# Reshaping a minibinder against a sugar-phosphate isomerase

One lysine stands out on the target, a bacterial sugar-phosphate isomerase of the RpiB/LacA/LacB family: both helices of the 94-residue starting binder converge on it. However believable they look, all the structures and outcomes here come from computation, not measurement.

Target sequence: MRIGVASDHGGFDLKVKLVALLKTAGYEVKDFGAYQLNTDDDYPDFVIPMSEAVANGEISRGVAICGSGVGACIAANKIAGVRSALITDSFSARQGVEDDNMNIMCLGGRITGSALAGELVQIFINARFKNEERFLRRLNKVSVLERNKD

Starting binder: DDDDDDFEDELEAALELQQNLRQLASLRRMYLYLKEALREAKKESSSSSSSSMSSSEKQYDEKLEEVIKEVEEEYREARKKVRKIRDKLERMRR

This is the structural model for those sequences.
């Protein structure tokens, strides 16, 4: 499984910690930036390329981080094929994948501490979509909106 | 009635302990990886004499050191929390 990570300055320190965790656990990680701390950077510059790589299948799952996680989630969801959510708890980290086929998990670098974030990311990457008719039906209703998105 | 409450309280504390132990393990893995990354970065720095490389290497090393310090403190706090939960469970079990 190939994992993408992306952050602006608000998520930079947390991203460094999560990359370390994922690499130690043996995952192949692609870092989409930021690559150095720059307090003037903008999260879309990193989140959008990662989101496109998730949508086209180059990356299995992505982790996007900004200060609160809100903007990263908004930006990621503008890419057709991305199903992104701001996650703050273990139930949502698992259920988002199992029920909603979430493929990008968003975190806030100022919101979620390293210990919890590490747990949430591991739950996220280990969860699998249940592939049940009711979940597929709901996802199809949402994905129709993406079909005509430029 | 009281026995049911005691069982549920003990189960809740045990589940909390399990969650905190997983978090503690994650912090330990982060710490160890970051320490190795800093060691490698310093080894590369000591073999270089360029002033422009020195500036970039200094910024990278300083960032790694800052993040390691944060993880270390988070690890210490997580250990304190685990000890508190274990003490709570021991008191419940007599």
């Amino acid at each position: 499984m190939r994992i993408g990570v992306a952050s602006d300055h608000g998520g930079f320190d947390l991203k460094v910690k999560l990359v370390a965790l994922l690499k130690t656990a043996g995952y192949e990680v692609k870092d989409f930036g930021a690559y150095q701390l720059n307090t003037d950077d903008d999260y879309p510059d990193f989140v959008i390329p990662m989101s496109e790589a998730v949508a086209n299948g180059e990356i299995s799952r992505g982790v996007a981080i900004c200060g609160s996680g809100v903007g990263a989630c908004i930006a990621a969801n503008k890419i057709a094929g991305v199903r992104s959510a701001l996650i703050t708890d273990s139930f949502s980290a698992r259920q988002g994948v199992e029920d909603d086929n979430m493929n990008i998990m968003c975190l806030g670098g100022r919101i979620t501490g390293s210990a919890l974030a590490g747990e949430l990311v591991q739950i996220f990457i280990n969860a699998r979509f249940k592939n049940e008719e009711r979940f597929l039906r709901r996802l199809n209703k949402v994905s129709v909106l993406e079909r005509n998105k430029d | 009635d009281d026995d049911d409450d005691d069982f549920e309280d003990e189960l809740e504390a045990a589940l909390e302990l399990q969650q905190n132990l997983r978090q503690l393990a994650s912090l330990r893995r982060m710490y160890l990886y970051l320490k190795e990354a800093l060691r490698e970065a310093k080894k590369e720095s000591s073999s270089s004499s360029s002033s422009s490389m020195s500036s970039s290497e200094k910024q990278y090393d300083e960032k790694l050191e800052e993040v390691i310090k944060e993880v270390e403190e988070e690890y210490r706090e997580a250990r304190k929390k685990v000890r508190k939960i274990r003490d709570k469970l021991e008191r419940m079990r007599r």

That lysine is the target's Lys17. Each step makes one or more replacements in the current lead, the best binder so far.

## 1. Gln23, Leu34 and Val71

The binder takes leucine in place of Gln23, alanine in place of Leu34 and isoleucine in place of Val71. The originals touch target Ala115 and Glu119, Ala20, and Lys17, respectively. Predicted binding is greatly diminished. No reliable complex emerges, and the three replacements cannot be judged separately.

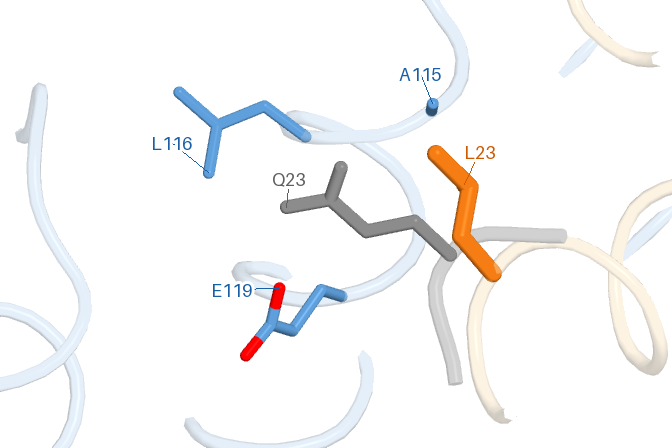
Leucine (orange) in place of Gln23 (gray), beside target Ala115, Leu116 and Glu119 (blue). Throughout, dashed lines are the polar contacts of just the one model drawn; the description keeps to bonds found in a majority of the models.

## 2. Arg22, Met30 and Leu34

Next come methionine in place of Arg22, isoleucine in place of Met30 and valine in place of Leu34. Arg22 pairs with target Glu119, Met30 lies across Lys17, Leu21 and Ser114, and Leu34 covers Ala20. Computed affinity decreases relative to the current lead. The binding arrangement becomes uncertain; losing a salt bridge and shortening two hydrophobic side chains could both contribute.

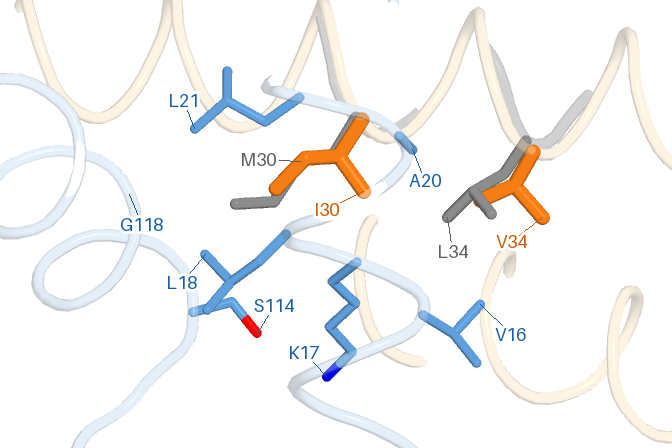
Isoleucine in place of Met30 and valine in place of Leu34, near target Lys17, Ala20 and Leu21.

## 3. Tyr33, Leu34 and Lys63

This step puts methionine in place of Tyr33, arginine in place of Leu34 and phenylalanine in place of Lys63. Tyr33 meets target Ala20 and Lys23, Leu34 shares Ala20, and Lys63 touches Phe12 while pairing with Asp13. The variant is predicted to associate far less readily, and has no convincing placement. Possibly the charges are misplaced: one arrives over a nonpolar patch while another leaves its acidic partner.

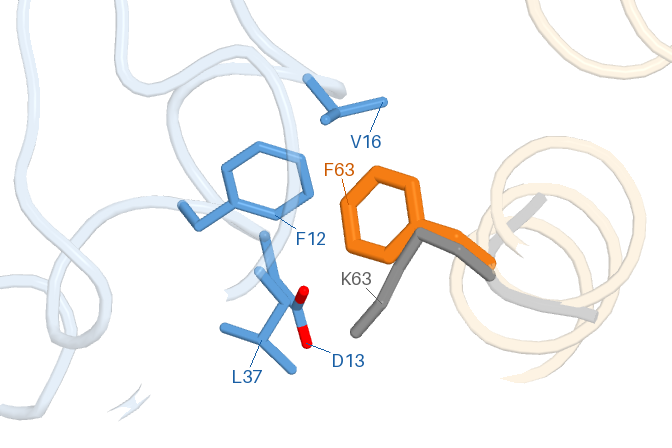
Phenylalanine in place of Lys63, near target Phe12, Asp13 and Leu37.

## 4. Val67

Here the binder has isoleucine in place of Val67, which rests against target Asp13 and Lys17. Predicted affinity goes up, making this the current lead. Ile67 keeps both contacts and reaches target Val16, suggesting that its extra carbon fills spare space. An unfavorable approach of binder Glu66 to target Asp13 also disappears in this model.

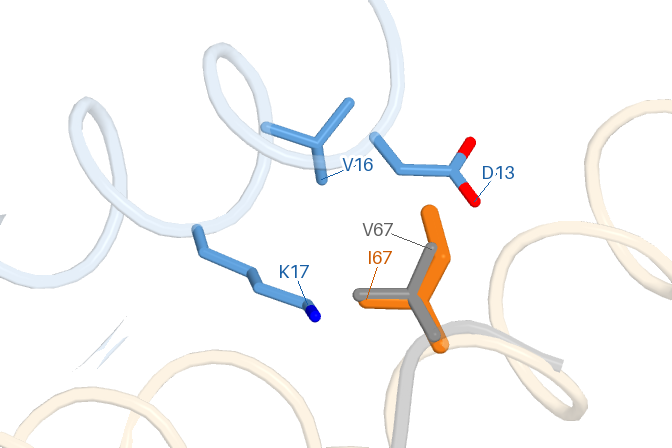
Isoleucine in place of Val67, with target Asp13, Val16 and Lys17.

## 5. Ser26, Glu70 and Glu74

The replacements are glutamate in place of Ser26, aspartate in place of Glu70 and threonine in place of Glu74. Ser26 touches target Leu21 and hydrogen-bonds to Gln122. Both original glutamates pair with target Lys17, and Glu74 also hydrogen-bonds to Ser114. Modelled binding worsens sharply, leaving no dependable structure. Shortening both partners of the lysine is one possible cause.

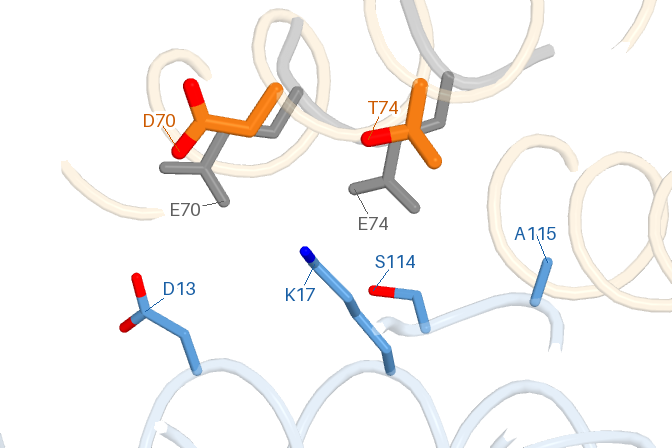
Aspartate in place of Glu70 and threonine in place of Glu74, near target Asp13, Lys17 and Ser114.

## 6. Ser51, Glu66 and Lys88

This variant carries glycine in place of Ser51, lysine in place of Glu66 and arginine in place of Lys88. None of the originals consistently touches the target. Binding is predicted to be much diminished. The complex is poorly defined, and the contacts offer no explanation.

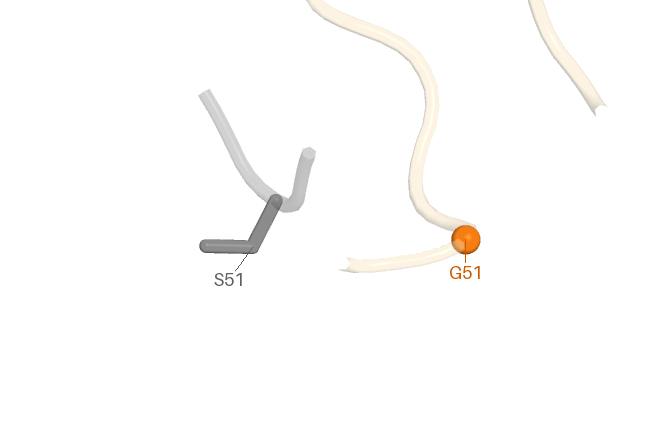
Glycine in place of Ser51, with no target residue close enough to draw.

## 7. Leu27, Tyr33 and Val71

Now the binder takes isoleucine in place of Leu27, aspartate in place of Tyr33 and glutamine in place of Val71. The originals contact target Ala115, the Ala20–Lys23–Thr24 patch, and Lys17, respectively. Expected affinity decreases relative to the current lead.

Ile27 loses steady contact, Asp33 sits against target Ala20, Leu21 and Thr24, and Gln71 hydrogen-bonds to Lys17. Binder Gln23 and Ser26 lose their hydrogen bonds to the target, while Leu34, Gln59 and Tyr60 gain contacts. The interface seems to shift, giving up more than it gains.

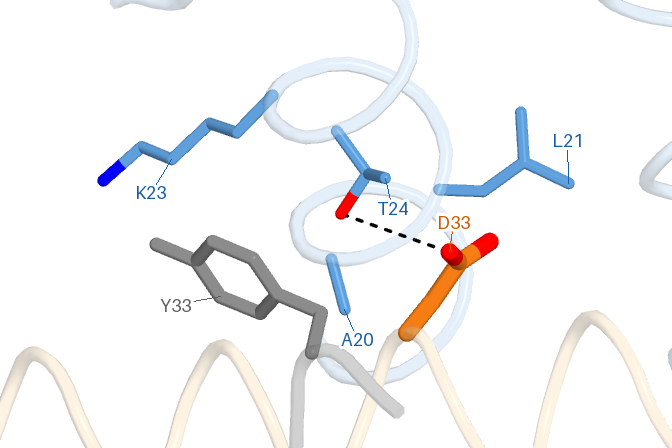
Aspartate in place of Tyr33, with target Ala20, Leu21, Lys23 and Thr24.

## 8. Leu34

The sole replacement is glutamine in place of Leu34, which covers target Ala20. The variant is predicted to associate far less readily, with no trustworthy complex. An alanine's methyl group offers an amide no hydrogen bond, so this spot probably needs nonpolar bulk. That would also fit the earlier variants with smaller or charged residues here.

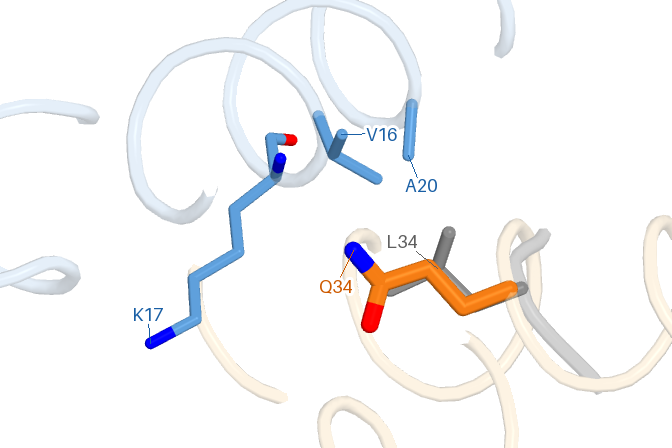
Glutamine in place of Leu34, near target Val16, Lys17 and Ala20.

## 9. Arg22

This step tries lysine in place of Arg22, the salt-bridge partner of target Glu119. Predicted affinity goes down, and the binder's placement becomes doubtful. The positive charge is retained, so arginine's longer reach and broad hydrogen-bonding tip may be what matters.

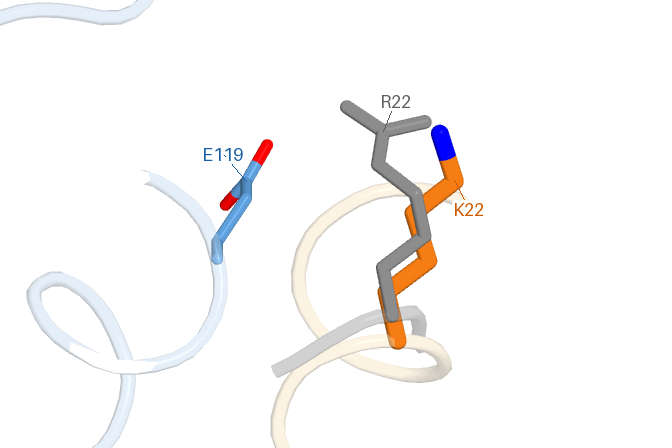
Lysine in place of Arg22, beside target Glu119.

## 10. Gln23

Here we have phenylalanine in place of Gln23, which touches target Ala115 and hydrogen-bonds to Glu119. Modelled binding improves greatly, and the variant becomes the current lead. Phe23 lies against target Ala115, Leu116 and Glu119. Covering this surface with a flat ring apparently outweighs the lost hydrogen bond. The leucine in step 1 came with other replacements, so it cannot tell us whether a nonaromatic side chain would serve.

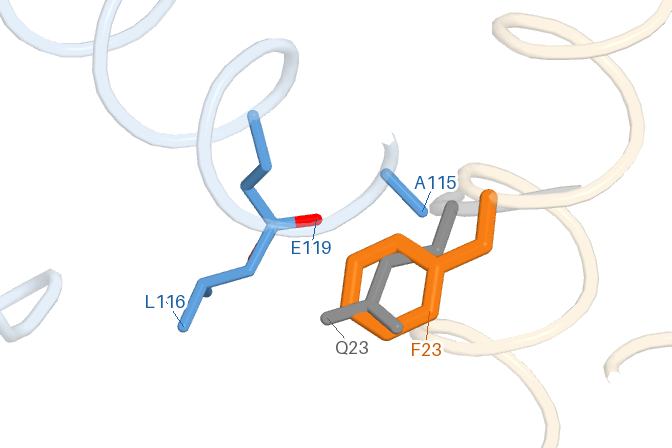
Phenylalanine in place of Gln23, with target Ala115, Leu116 and Glu119.

## 11. Leu27

One helical turn along comes methionine in place of Leu27, which rests on target Ala115. Predicted binding is severely diminished, and no clear arrangement is found. Both residues are hydrophobic, so leucine's shape probably matters, consistent with isoleucine losing this contact in step 7.

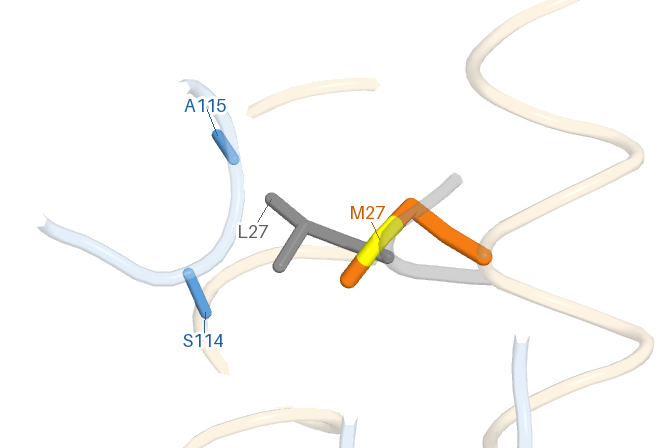
Methionine in place of Leu27, near target Ser114 and Ala115.

## 12. Glu74

This time threonine in place of Glu74 is tried alone. The glutamate pairs with target Lys17 and hydrogen-bonds to Ser114. Computed affinity decreases steeply relative to the current lead, with no credible complex. Threonine is probably too short for these polar contacts and is less suited to a helix. This replacement could by itself account for step 5.

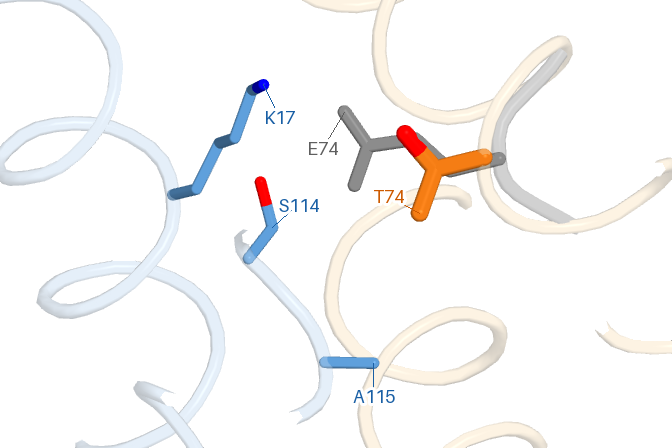
Threonine in place of Glu74, near target Lys17, Ser114 and Ala115.

## 13. Ser52, Ala78 and Lys84

The binder receives lysine in place of Ser52, isoleucine in place of Ala78 and asparagine in place of Lys84. None of the originals holds a steady target contact. The variant is predicted to associate more readily, and all three replacements pass into the current lead.

Only Ile78 reaches the target, just grazing Ala115. Binder Glu74 gives up its salt bridge to target Lys17 and gains a hydrogen bond to the Ala115 backbone, so that bridge appears dispensable. These small changes do not clearly explain the gain, and no single replacement can be credited.

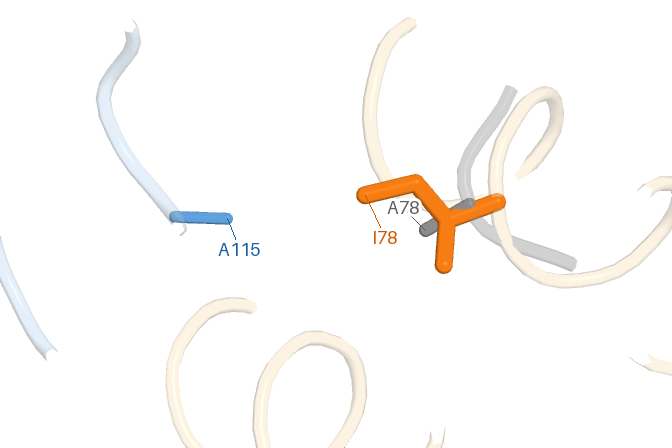
Isoleucine in place of Ala78, beside target Ala115.

## 14. Tyr60

Next is tryptophan in place of Tyr60, which only brushes target Tyr35. Predicted affinity stays about the same, so the lead keeps its tyrosine. Trp60 meets target Phe12 and Val16, while binder Glu70 and Glu74 add contacts with target Lys17 and the Ser114 backbone. More contacts need not mean a better design.

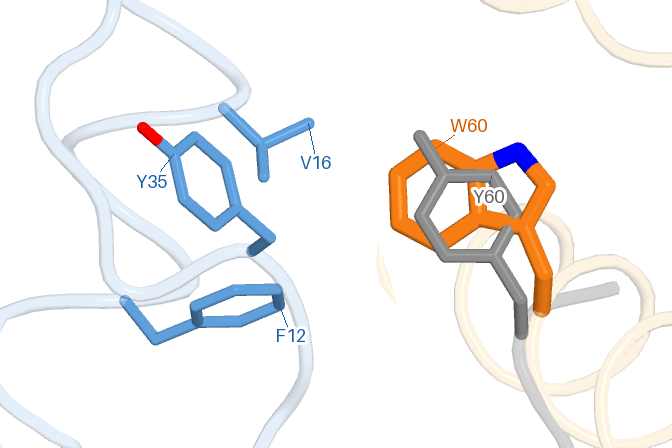
Tryptophan in place of Tyr60, with target Phe12, Val16 and Tyr35.

## 15. Lys63

This step puts arginine in place of Lys63, which touches target Phe12 and Leu37 and pairs with Asp13. Modelled binding holds roughly level, and the lead is unchanged. Arg63 reproduces those contacts, suggesting that either long, positive side chain suits this position.

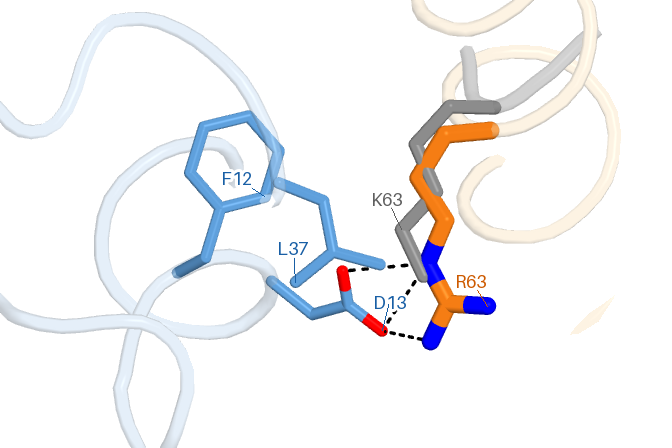
Arginine in place of Lys63, with target Phe12, Asp13 and Leu37.

## 16. Phe23, Tyr33 and Ile67

The variant has isoleucine in place of Phe23, glutamine in place of Tyr33 and tyrosine in place of Ile67. Phe23 covers target Ala115, Leu116 and Glu119; Tyr33 meets Ala20, Lys23 and Thr24; and Ile67 touches Asp13, Val16 and Lys17. Predicted binding is greatly diminished, without a reliable structure. Losing two rings and crowding position 67 are both possible causes.

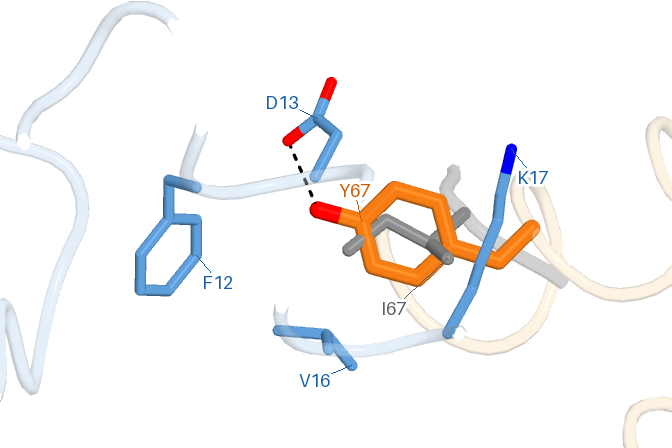
Tyrosine in place of Ile67, near target Phe12, Asp13, Val16 and Lys17.

## What this target wants

The best design comes from step 13 and carries Phe23, Lys52, Ile67, Ile78 and Asn84. It has a confidently modelled interface and is predicted to bind far better than the starting binder.

Final binder: DDDDDDFEDELEAALELQQNLRFLASLRRMYLYLKEALREAKKESSSSSSSKMSSSEKQYDEKLEEIIKEVEEEYREIRKKVRNIRDKLERMRR

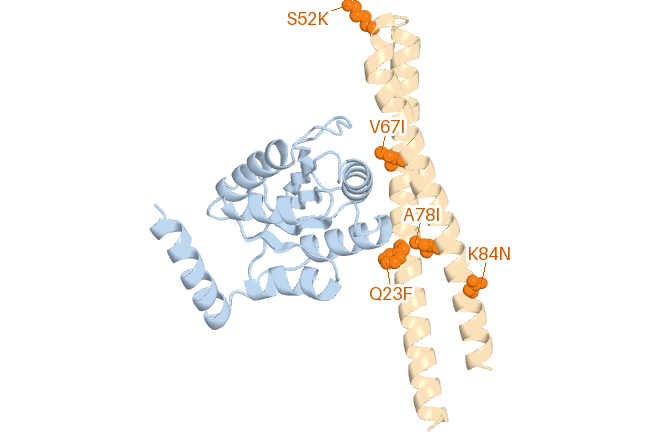
The final complex, with the target pale blue, the binder pale orange and side chains that differ from the start as orange spheres.

The predictions favor closely fitted hydrophobic side chains: Phe23 over target Ala115 and Leu116, Leu27 on Ala115, Leu34 on Ala20, and Ile67 reaching Val16. Binder Met30, Tyr33 and Val71 complete this surface, though none was tested alone.

Around that core, they favor arginine at binder position 22 for target Glu119, lysine or arginine at 63 for Asp13, and glutamate at 74 near Ser114 and Ala115. Binder Glu70 supplies the remaining salt bridge to target Lys17.

The replacements they most clearly disfavor are lysine at 22, methionine at 27, glutamine at 34 and threonine at 74. Matching charge or hydrophobicity does not appear to be enough here, since length and shape also count.